A minibinder against a Burkholderiales copper export regulator

The binder covers a mostly helical surface of the copper export regulator from Burkholderiales. An aspartate and two arginines lie beside a hydrophobic patch of phenylalanine, methionine, tyrosine and leucine side chains, with a lysine-bearing loop at its edge.

Target sequence: MQISELASLSGVSVHAIRHYESLGLIAAARRPSGYREFDDSVIRELRFIAMSRQCGFSLAQIAEVLPAYRRKTLTAAQMIARLEERIAELDAEIAQRRALRKHLVSHIAWFGEREPQPASKSGFPRVRARGSDEAGLSGRSRRK

Starting binder, 66 residues: DKEKERRANRAGYLMQRIVKKIEEGKIEITEDIKKAFEESFDIVVSAGDNIFAAYMASKFQALANQ

Backbone model:
Amino acid sequence: MQISELASLSGVSVHAIRHYESLGLIAAARRPSGYREFDDSVIRELRFIAMSRQCGFSLAQIAEVLPAYRRKTLTAAQMIARLEERIAELDAEIAQRRALRKHLVSHIAWFGEREPQPASKSGFPRVRARGSDEAGLSGRSRRK
Amino acid sequence: DKEKERRANRAGYLMQRIVKKIEEGKIEITEDIKKAFEESFDIVVSAGDNIFAAYMASKFQALANQ
């Protein structure tokens, strides 16, 4: 089948199909005209690649199991072990992000403890009001 | 054989479309949708693609439990 039909039936974009072909994950035959033709078996290979990517597997990790999947020898036990490894990777990423969050919370506390008393709270005049607001000339409370 | 593979590919396509349309809120899980999904699941399993069948069944189950 042609690449456009393969994309439609697999739910994988033409761009992604070309990328996977360039990496050797899938293969096409060429007609005498040089035109690409894909076997129908590539539909299920692309679906497996797409589903595995949705689980966060790298293309390198997918390439390791793809030959067994293609031959229909990839077992449920093998797939469970791969998924367990992915879950452990996700747990580590979550822990790392939680540690970063705690670090940011400690920075907030640090800045709150080190904030100096502003000079304006101690009666220190604000510099930008350098005498131009000596509204005391009028002696009234002004809303300016 | 090629015909068995083509039946499994069409069944897999239907499973993907069903799940996608439910995820998008375009269809609901009716008894007819369940039956169509289960028939396609059986075709894919009988063709020896238990891994893809398990992926799709897991997604369908999760949507049914919402």
């Amino acid at each position: 089948m042609q690449i456009s039909e393969l994309a439609s039936l697999s739910g994988v974009s033409v761009h992604a199909i070309r990328h996977y072909e360039s990496l050797g994950l899938i293969a096409a035959a060429r007609r005498p005209s040089g035109y690409r033709e894909f076997d129908d078996s590539v539909i299920r290979e692309l679906r497996f690649i797409a589903m595995s990517r949705q689980c966060g597997f790298s293309l390198a990790q997918i390439a390791e199991v793809l030959p067994a999947y293609r031959r229909k020898t990839l077992t449920a036990a093998q797939m469970i072990a791969r998924l367990e490894e992915r879950i452990a990777e996700l747990d580590a990423e979550i822990a790392q992000r939680r540690a970063l969050r705690k670090h940011l919370v400690s920075h907030i506390a640090w800045f709150g403890e080190r904030e100096p008393q502003p000079a304006s709270k101690s009666g220190f005049p604000r510099v930008r009001a350098r005498g131009s607001d000596e509204a005391g000339l009028s002696g009234r409370s002004r809303r300016k | 054989d090629k015909e068995k593979e083509r039946r499994a590919n069409r069944a897999g396509y239907l499973m993907q479309r069903i799940v996608k349309k439910i995820e998008e809120g375009k269809i609901e899980i009716t008894e007819d949708i369940k039956k169509a999904f289960e028939e396609s699941f059986d075709i894919v399993v009988s063709a020896g693609d238990n891994i893809f069948a398990a992926y799709m069944a897991s997604k369908f189950q999760a949507l049914a439990n919402q």

Nothing here has been tested at the bench, so the structures and all effects on binding are a model's predictions.

In the starting design, binder helix 1 lies along target L9, D40, S41, I43 and R47. Binder D49, in the loop before helix 3, meets target R44 and Y69, and helix 3 presents I51, F52 and Y55 to target R47 and the hydrophobic patch. Each mutant is made from, and compared with, the best design so far, called the baseline.

The first mutant is R6K/Q16L, in helix 1. Binder R6 forms a salt bridge with target D40, while Q16 lies against target R47 and hydrogen bonds to it. The mutant is superior by the score and becomes the baseline. K6 only grazes D40, and L16 rests on R47 without the hydrogen bond. Leucine may suit the aliphatic stretch of the arginine, though this mutant cannot separate the effects of its two edits.

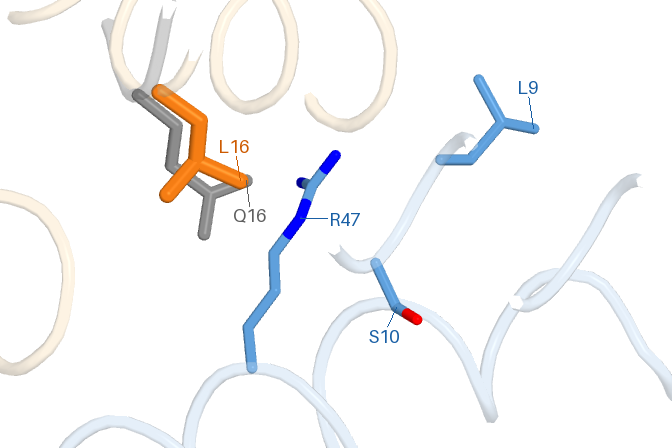
Q16L with target L9, S10 and R47, showing the old side chain in gray, the new one in orange and target residues in blue. Each close-up shows one of several predicted models, with close polar atoms joined by dashes; the text follows the consensus of the predictions, so the two can differ.

I51Y/Y55H changes helix 3, where I51 nestles among target F48, M51, Y69 and M79, and Y55 touches target M51 and hydrogen bonds to Q54. By the score, the pair is inferior. Binder Y51 keeps Y69 and M79 and hydrogen bonds to the target backbone at L74 and T75, but loses F48 and M51. Binder H55 retains both of the tyrosine's partners. The lost hydrophobic packing is a plausible cause, although either edit could contribute.

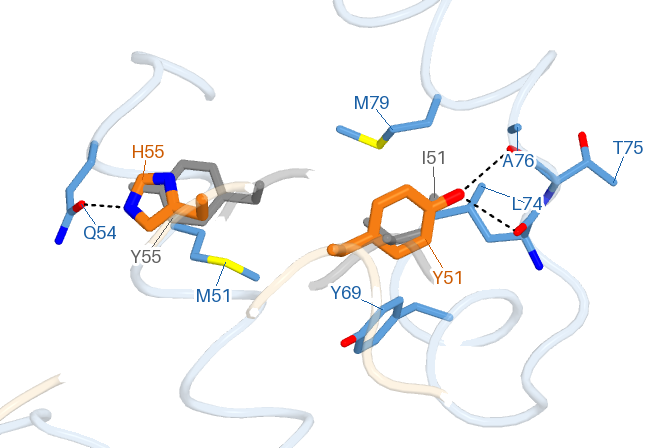
I51Y/Y55H with target M51, Q54, Y69, L74, T75 and M79.

G48W puts a large ring in the binder loop, at a glycine that only brushes target K72. This mutant is inferior by the score. The tryptophan makes hardly any contact either, and the hydrogen bond from the backbone of binder A47 to K72 disappears, though binder Y55 gains contacts. The loop may depend on a conformation that glycine adopts more easily.

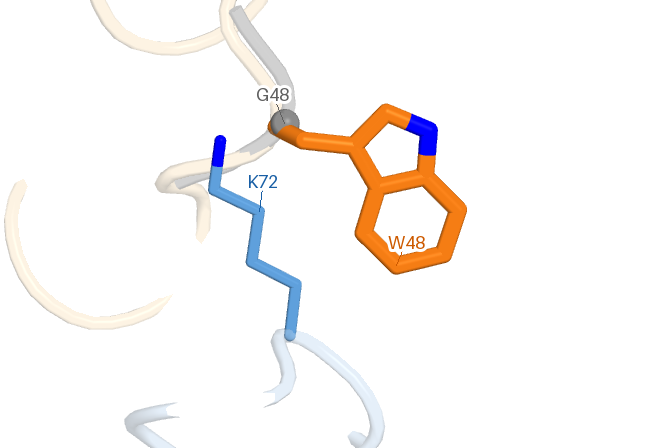
G48W beside target K72.

L14I alters a helix 1 residue with no lasting contact with the target. The score rates it superior, and it joins R6K/Q16L in the baseline. I14 has no steady target partner either, so the contacts do not explain the gain. A change in packing within the binder is one possibility.

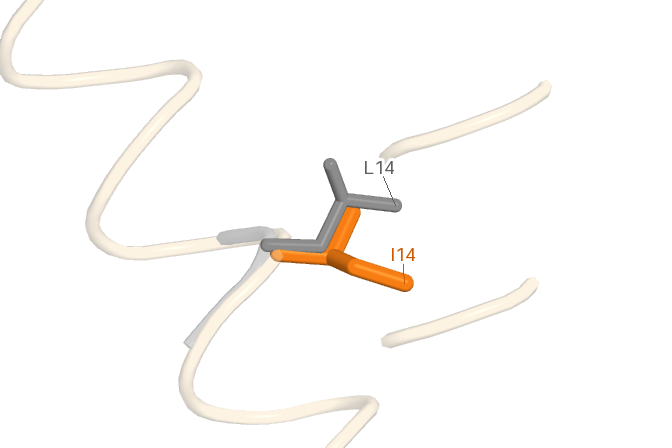
L14I, with no target residue near enough to be drawn.

K2L/L16Q replaces binder K2, which stays clear of the target, and restores glutamine in place of L16, which here rests on target S10 and R47. The result is inferior by the score. Binder L2 finds no partner, and Q16 regains its hydrogen bond to R47 but lacks the S10 contact. This agrees with the first mutant in suggesting a preference for leucine at 16, but a second edit clouds both comparisons.

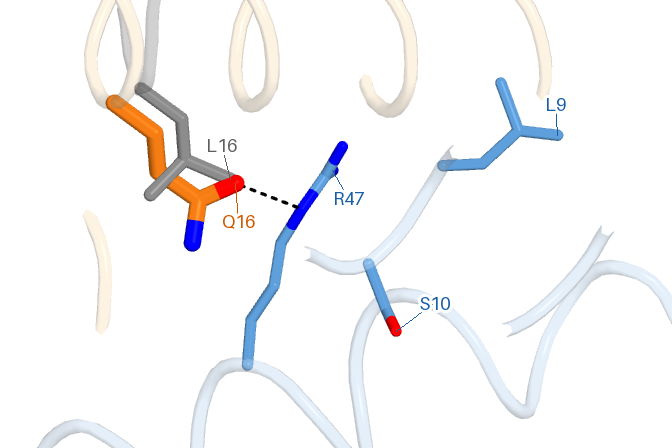
L16Q with target L9, S10 and R47.

G12E adds an acidic side chain to helix 1, where the glycine just reaches target R47. It is far inferior by the score, and the model cannot place the binder reliably, so there are no new contacts to interpret. A glutamate near an arginine might be expected to form a salt bridge, but the helix may pass too close to the target to leave room for it.

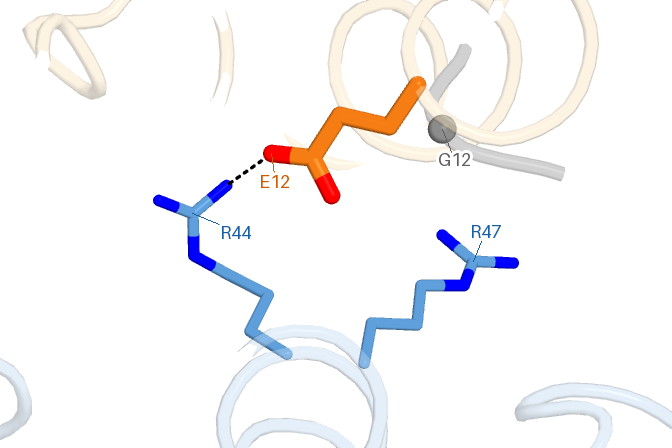
G12E with target R44 and R47.

E5K reverses the charge of binder E5, which sits near the similarly charged target D39. On the score, the reversal is inferior. K5 makes no steady target contact, and binder D49 stops packing against target Y69. Removing the apparent repulsion brings no new salt bridge, and the contacts offer little further explanation.

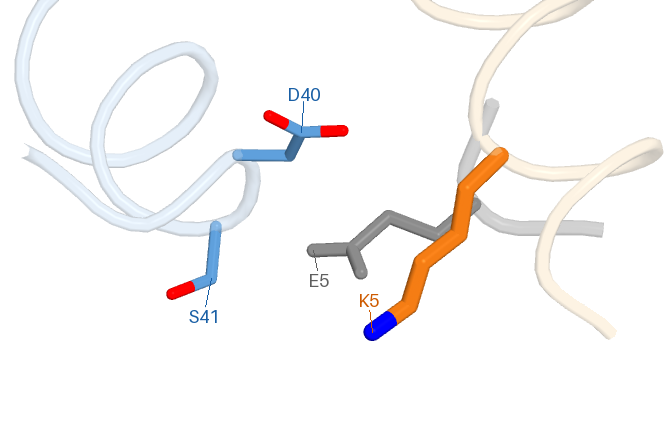
E5K with target D40 and S41.

I51E introduces a carboxylate where the binder's isoleucine lies against target F48, M51, Y69 and L74. The mutant is far inferior by the score. E51 keeps only M51, and the neighboring binder loop loses its hydrogen bond to target K72 and its packing against Y69. A charge is probably costly to bury among these largely nonpolar side chains.

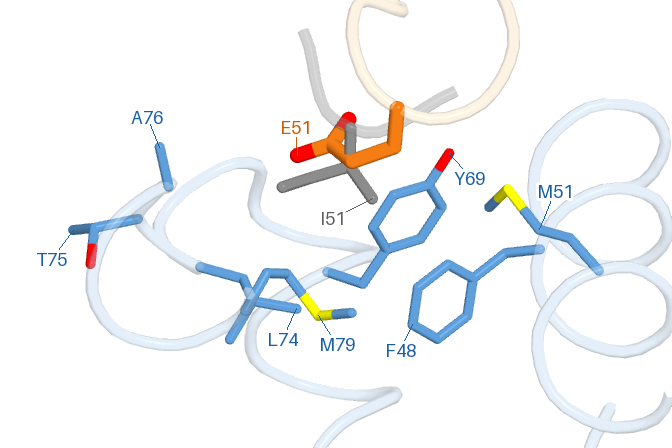
I51E with target F48, M51, Y69, L74 and M79.

Y13R/D42E pairs an edit at binder Y13, which covers target S8 and L9, with one at D42 in helix 2, which has no steady target contact. The score is essentially unchanged, and neither edit is kept. R13 hydrogen bonds to S8 and still lies on L9, while E42 stays out of the interface. Arginine's long side chain may stand in adequately for the ring.

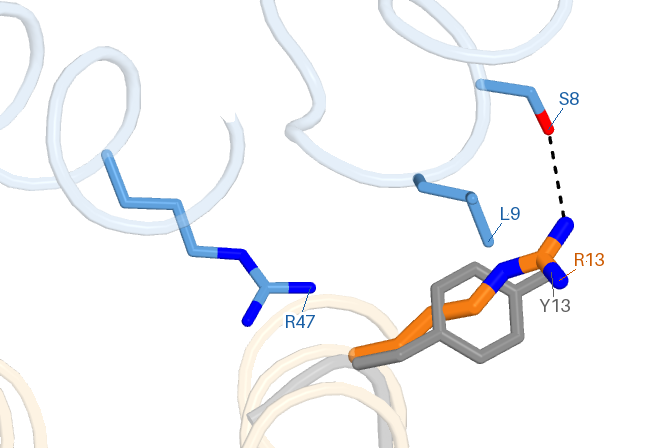
Y13R with target S8, L9 and R47.

F52W enlarges an aromatic residue in helix 3 that rests against target R47. By the score it is far superior, and the baseline becomes R6K/L14I/Q16L/F52W. W52 spans target R47 and M51, and binder Y55 gains contact with target C55. The broader indole probably fills the space between the arginine and the hydrophobic patch more completely. The gain comes even though binder L16 leaves R47 and the hydrogen bond from binder A47 to target K72 is lost.

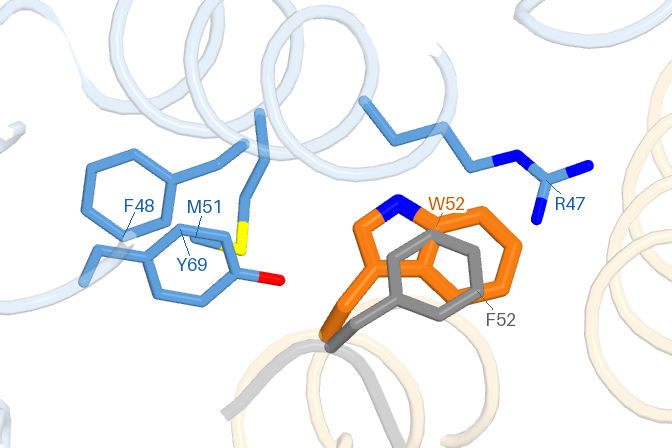
F52W with target R47, F48, M51 and Y69.

W52Y exchanges that indole, in contact with target R47 and M51, for a phenol. This proves far inferior by the score. Y52 touches only R47, as phenylalanine did, and binder I51 also loses target M51, although contacts with target K72 and Y69 return. Both single-ring residues trail tryptophan, which suggests that ring area matters and that a hydroxyl cannot replace it.

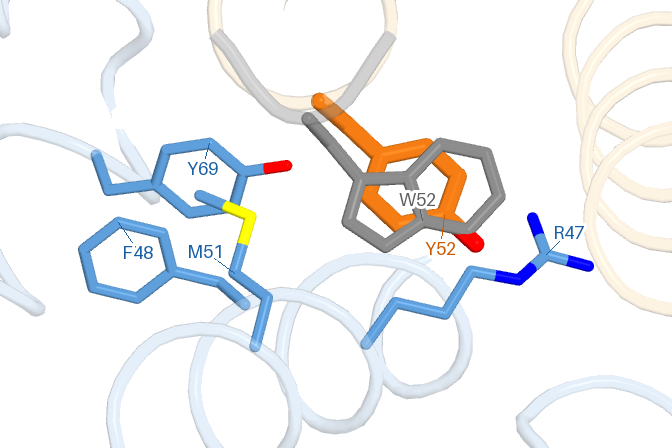
W52Y with target R47, F48, M51 and Y69.

G12W places tryptophan at the helix 1 glycine that skims target R47. The score marks it far inferior. W12 does lie against R47, which also gains a hydrogen bond from the binder's N9 side chain and a salt bridge with its D49. However, the N9 backbone loses its hydrogen bond to R47, and binder L16 leaves target S10. Taken with G12E, this suggests that added bulk here disturbs how R47 sits against helix 1.

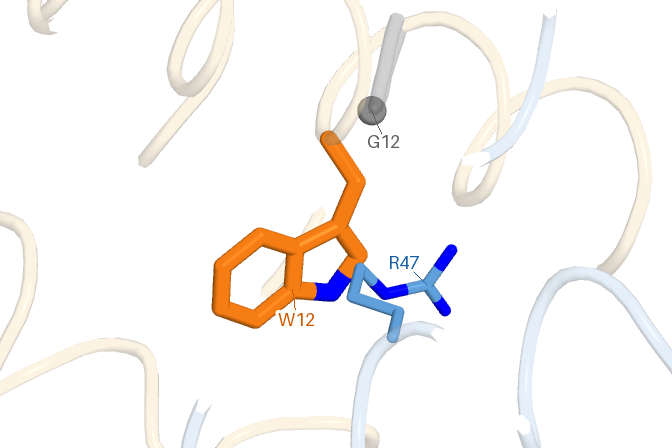
G12W beside target R47.

N9E/Y13N changes binder N9, which touches target I43 and hydrogen bonds through its backbone to R47, and Y13, which lies over target S8 and L9. Together the edits are far inferior by the score. E9 keeps the backbone bond but loses I43 and brings its charge near target D40, while N13 reaches only L9. Repulsion and reduced packing may both contribute, despite a new salt bridge from binder K6 to D40.

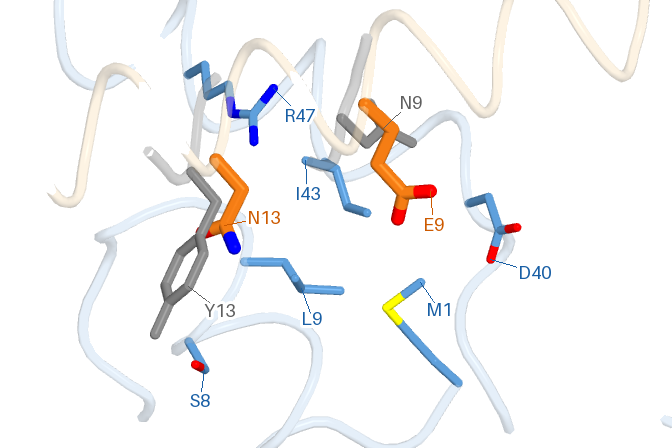
N9E/Y13N with target S8, L9, D40, I43 and R47.

D49M substitutes methionine for the loop aspartate, which forms a salt bridge with target R44 and a hydrogen bond with Y69. The mutant is far inferior by the score, and its predicted position on the target is uncertain. Methionine cannot reproduce the carboxylate's interactions, so these probably anchor the loop.

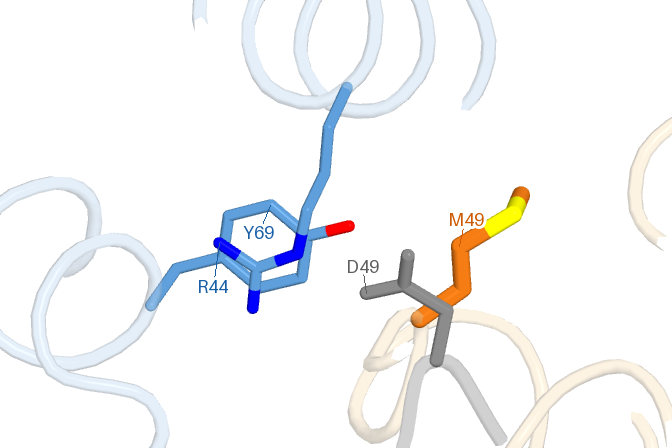
D49M with target R44 and Y69.

N9Q lengthens by one methylene the binder residue that touches target I43 and bonds through its backbone to R47. It is inferior by the score. Q9 preserves both interactions, so the contacts leave the result unexplained. Glutamine and glutamate are both longer than asparagine, and the shorter side chain may simply fit better.

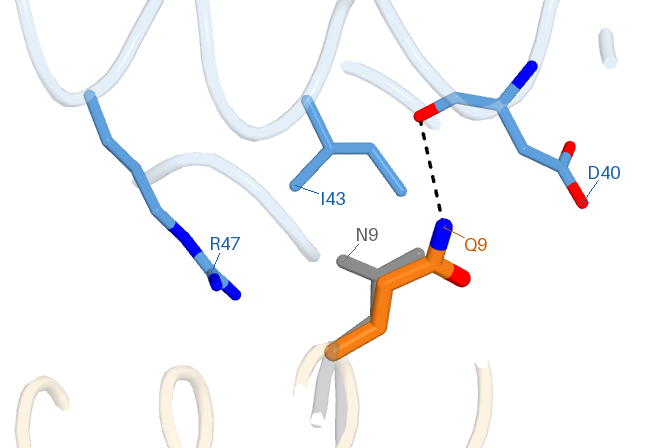
N9Q with target D40, I43 and R47.

I51Q puts a neutral amide where the isoleucine now contacts target M51, L74 and M79. By the score, this mutant is far inferior. Q51 holds only M79, and binder Y55 loses target C55. Since glutamine is uncharged, the patch appears to disfavor polar side chains more generally than I51E alone would suggest.

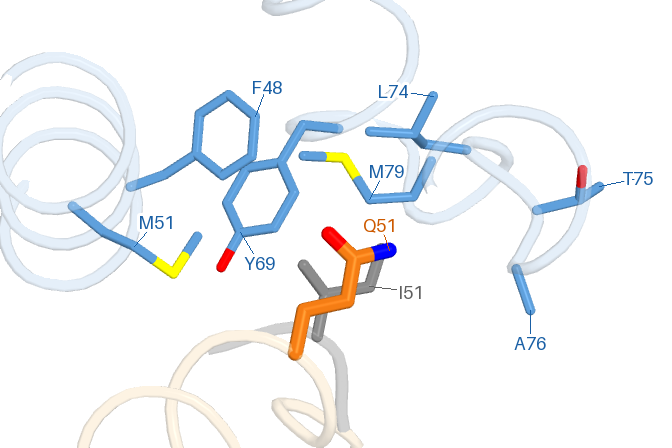
I51Q with target F48, M51, Y69, L74 and M79.

I51A trims the same side chain, set among target M51, L74 and M79, to a methyl group. The outcome is far inferior by the score. A51 scarcely reaches M51, and binder Y55 again parts from target C55. Being nonpolar seems insufficient without the volume to fill the site.

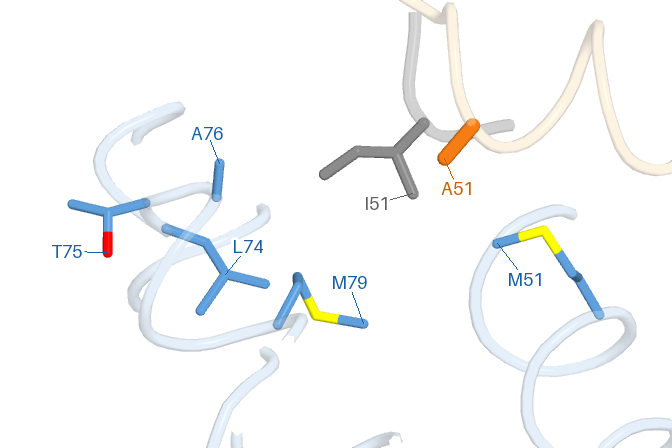
I51A with target M51, L74, T75, A76 and M79.

I51R brings a long, positively charged side chain to the isoleucine's place against target M51, L74 and M79. It too is far inferior by the score. R51 lies along M51 and M79 and hydrogen bonds to the backbone of L74, while binder Y55 loses target C55. The hydrogen bond probably does not repay the cost of placing a guanidinium group in hydrophobic surroundings.

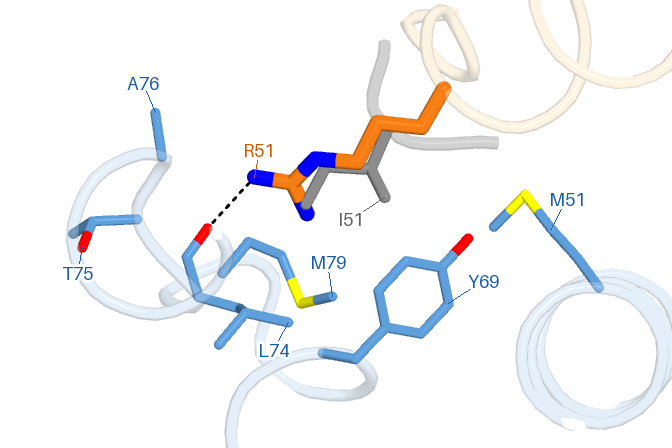
I51R with target M51, Y69, L74 and M79.

The best design overall is R6K/L14I/Q16L/F52W. It is far superior to the starting binder by the score, and its interface is predicted with confidence.

Final sequence: DKEKEKRANRAGYIMLRIVKKIEEGKIEITEDIKKAFEESFDIVVSAGDNIWAAYMASKFQALANQ

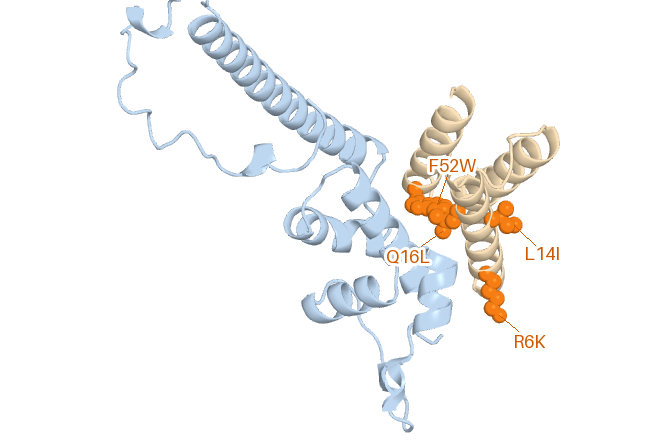
The whole final complex, with the target in pale blue, the binder in pale orange and side chains that differ from the start as orange spheres.

The predictions favor a binder whose helix 3 covers target M51 with well-fitted hydrophobic side chains. Tryptophan at binder position 52, bridging target R47 and M51, gives the clearest gain and is much preferred to phenylalanine or tyrosine. Position 51 favors isoleucine against target M51, L74 and M79. Charged, polar and very small replacements all fare much worse, and tyrosine, tried only alongside Y55H, brings no benefit. Binder Y55 completes this face against target M51 and C55.

In the binder loop, the predictions favor aspartate at 49, paired with target R44 and Y69, and glycine over tryptophan at 48. Along helix 1 they favor glycine at 12 beside target R47, and asparagine at 9 against target I43. Leucine at 16 is probably helpful, though never tested alone, and position 13 appears to accept either tyrosine or arginine over target S8 and L9. Isoleucine at 14 and glutamate at 5 are preferred for reasons the contacts do not reveal. The main things to avoid are bulk at binder position 12, polarity or a cavity at 51, a smaller ring at 52 and loss of the carboxylate at 49.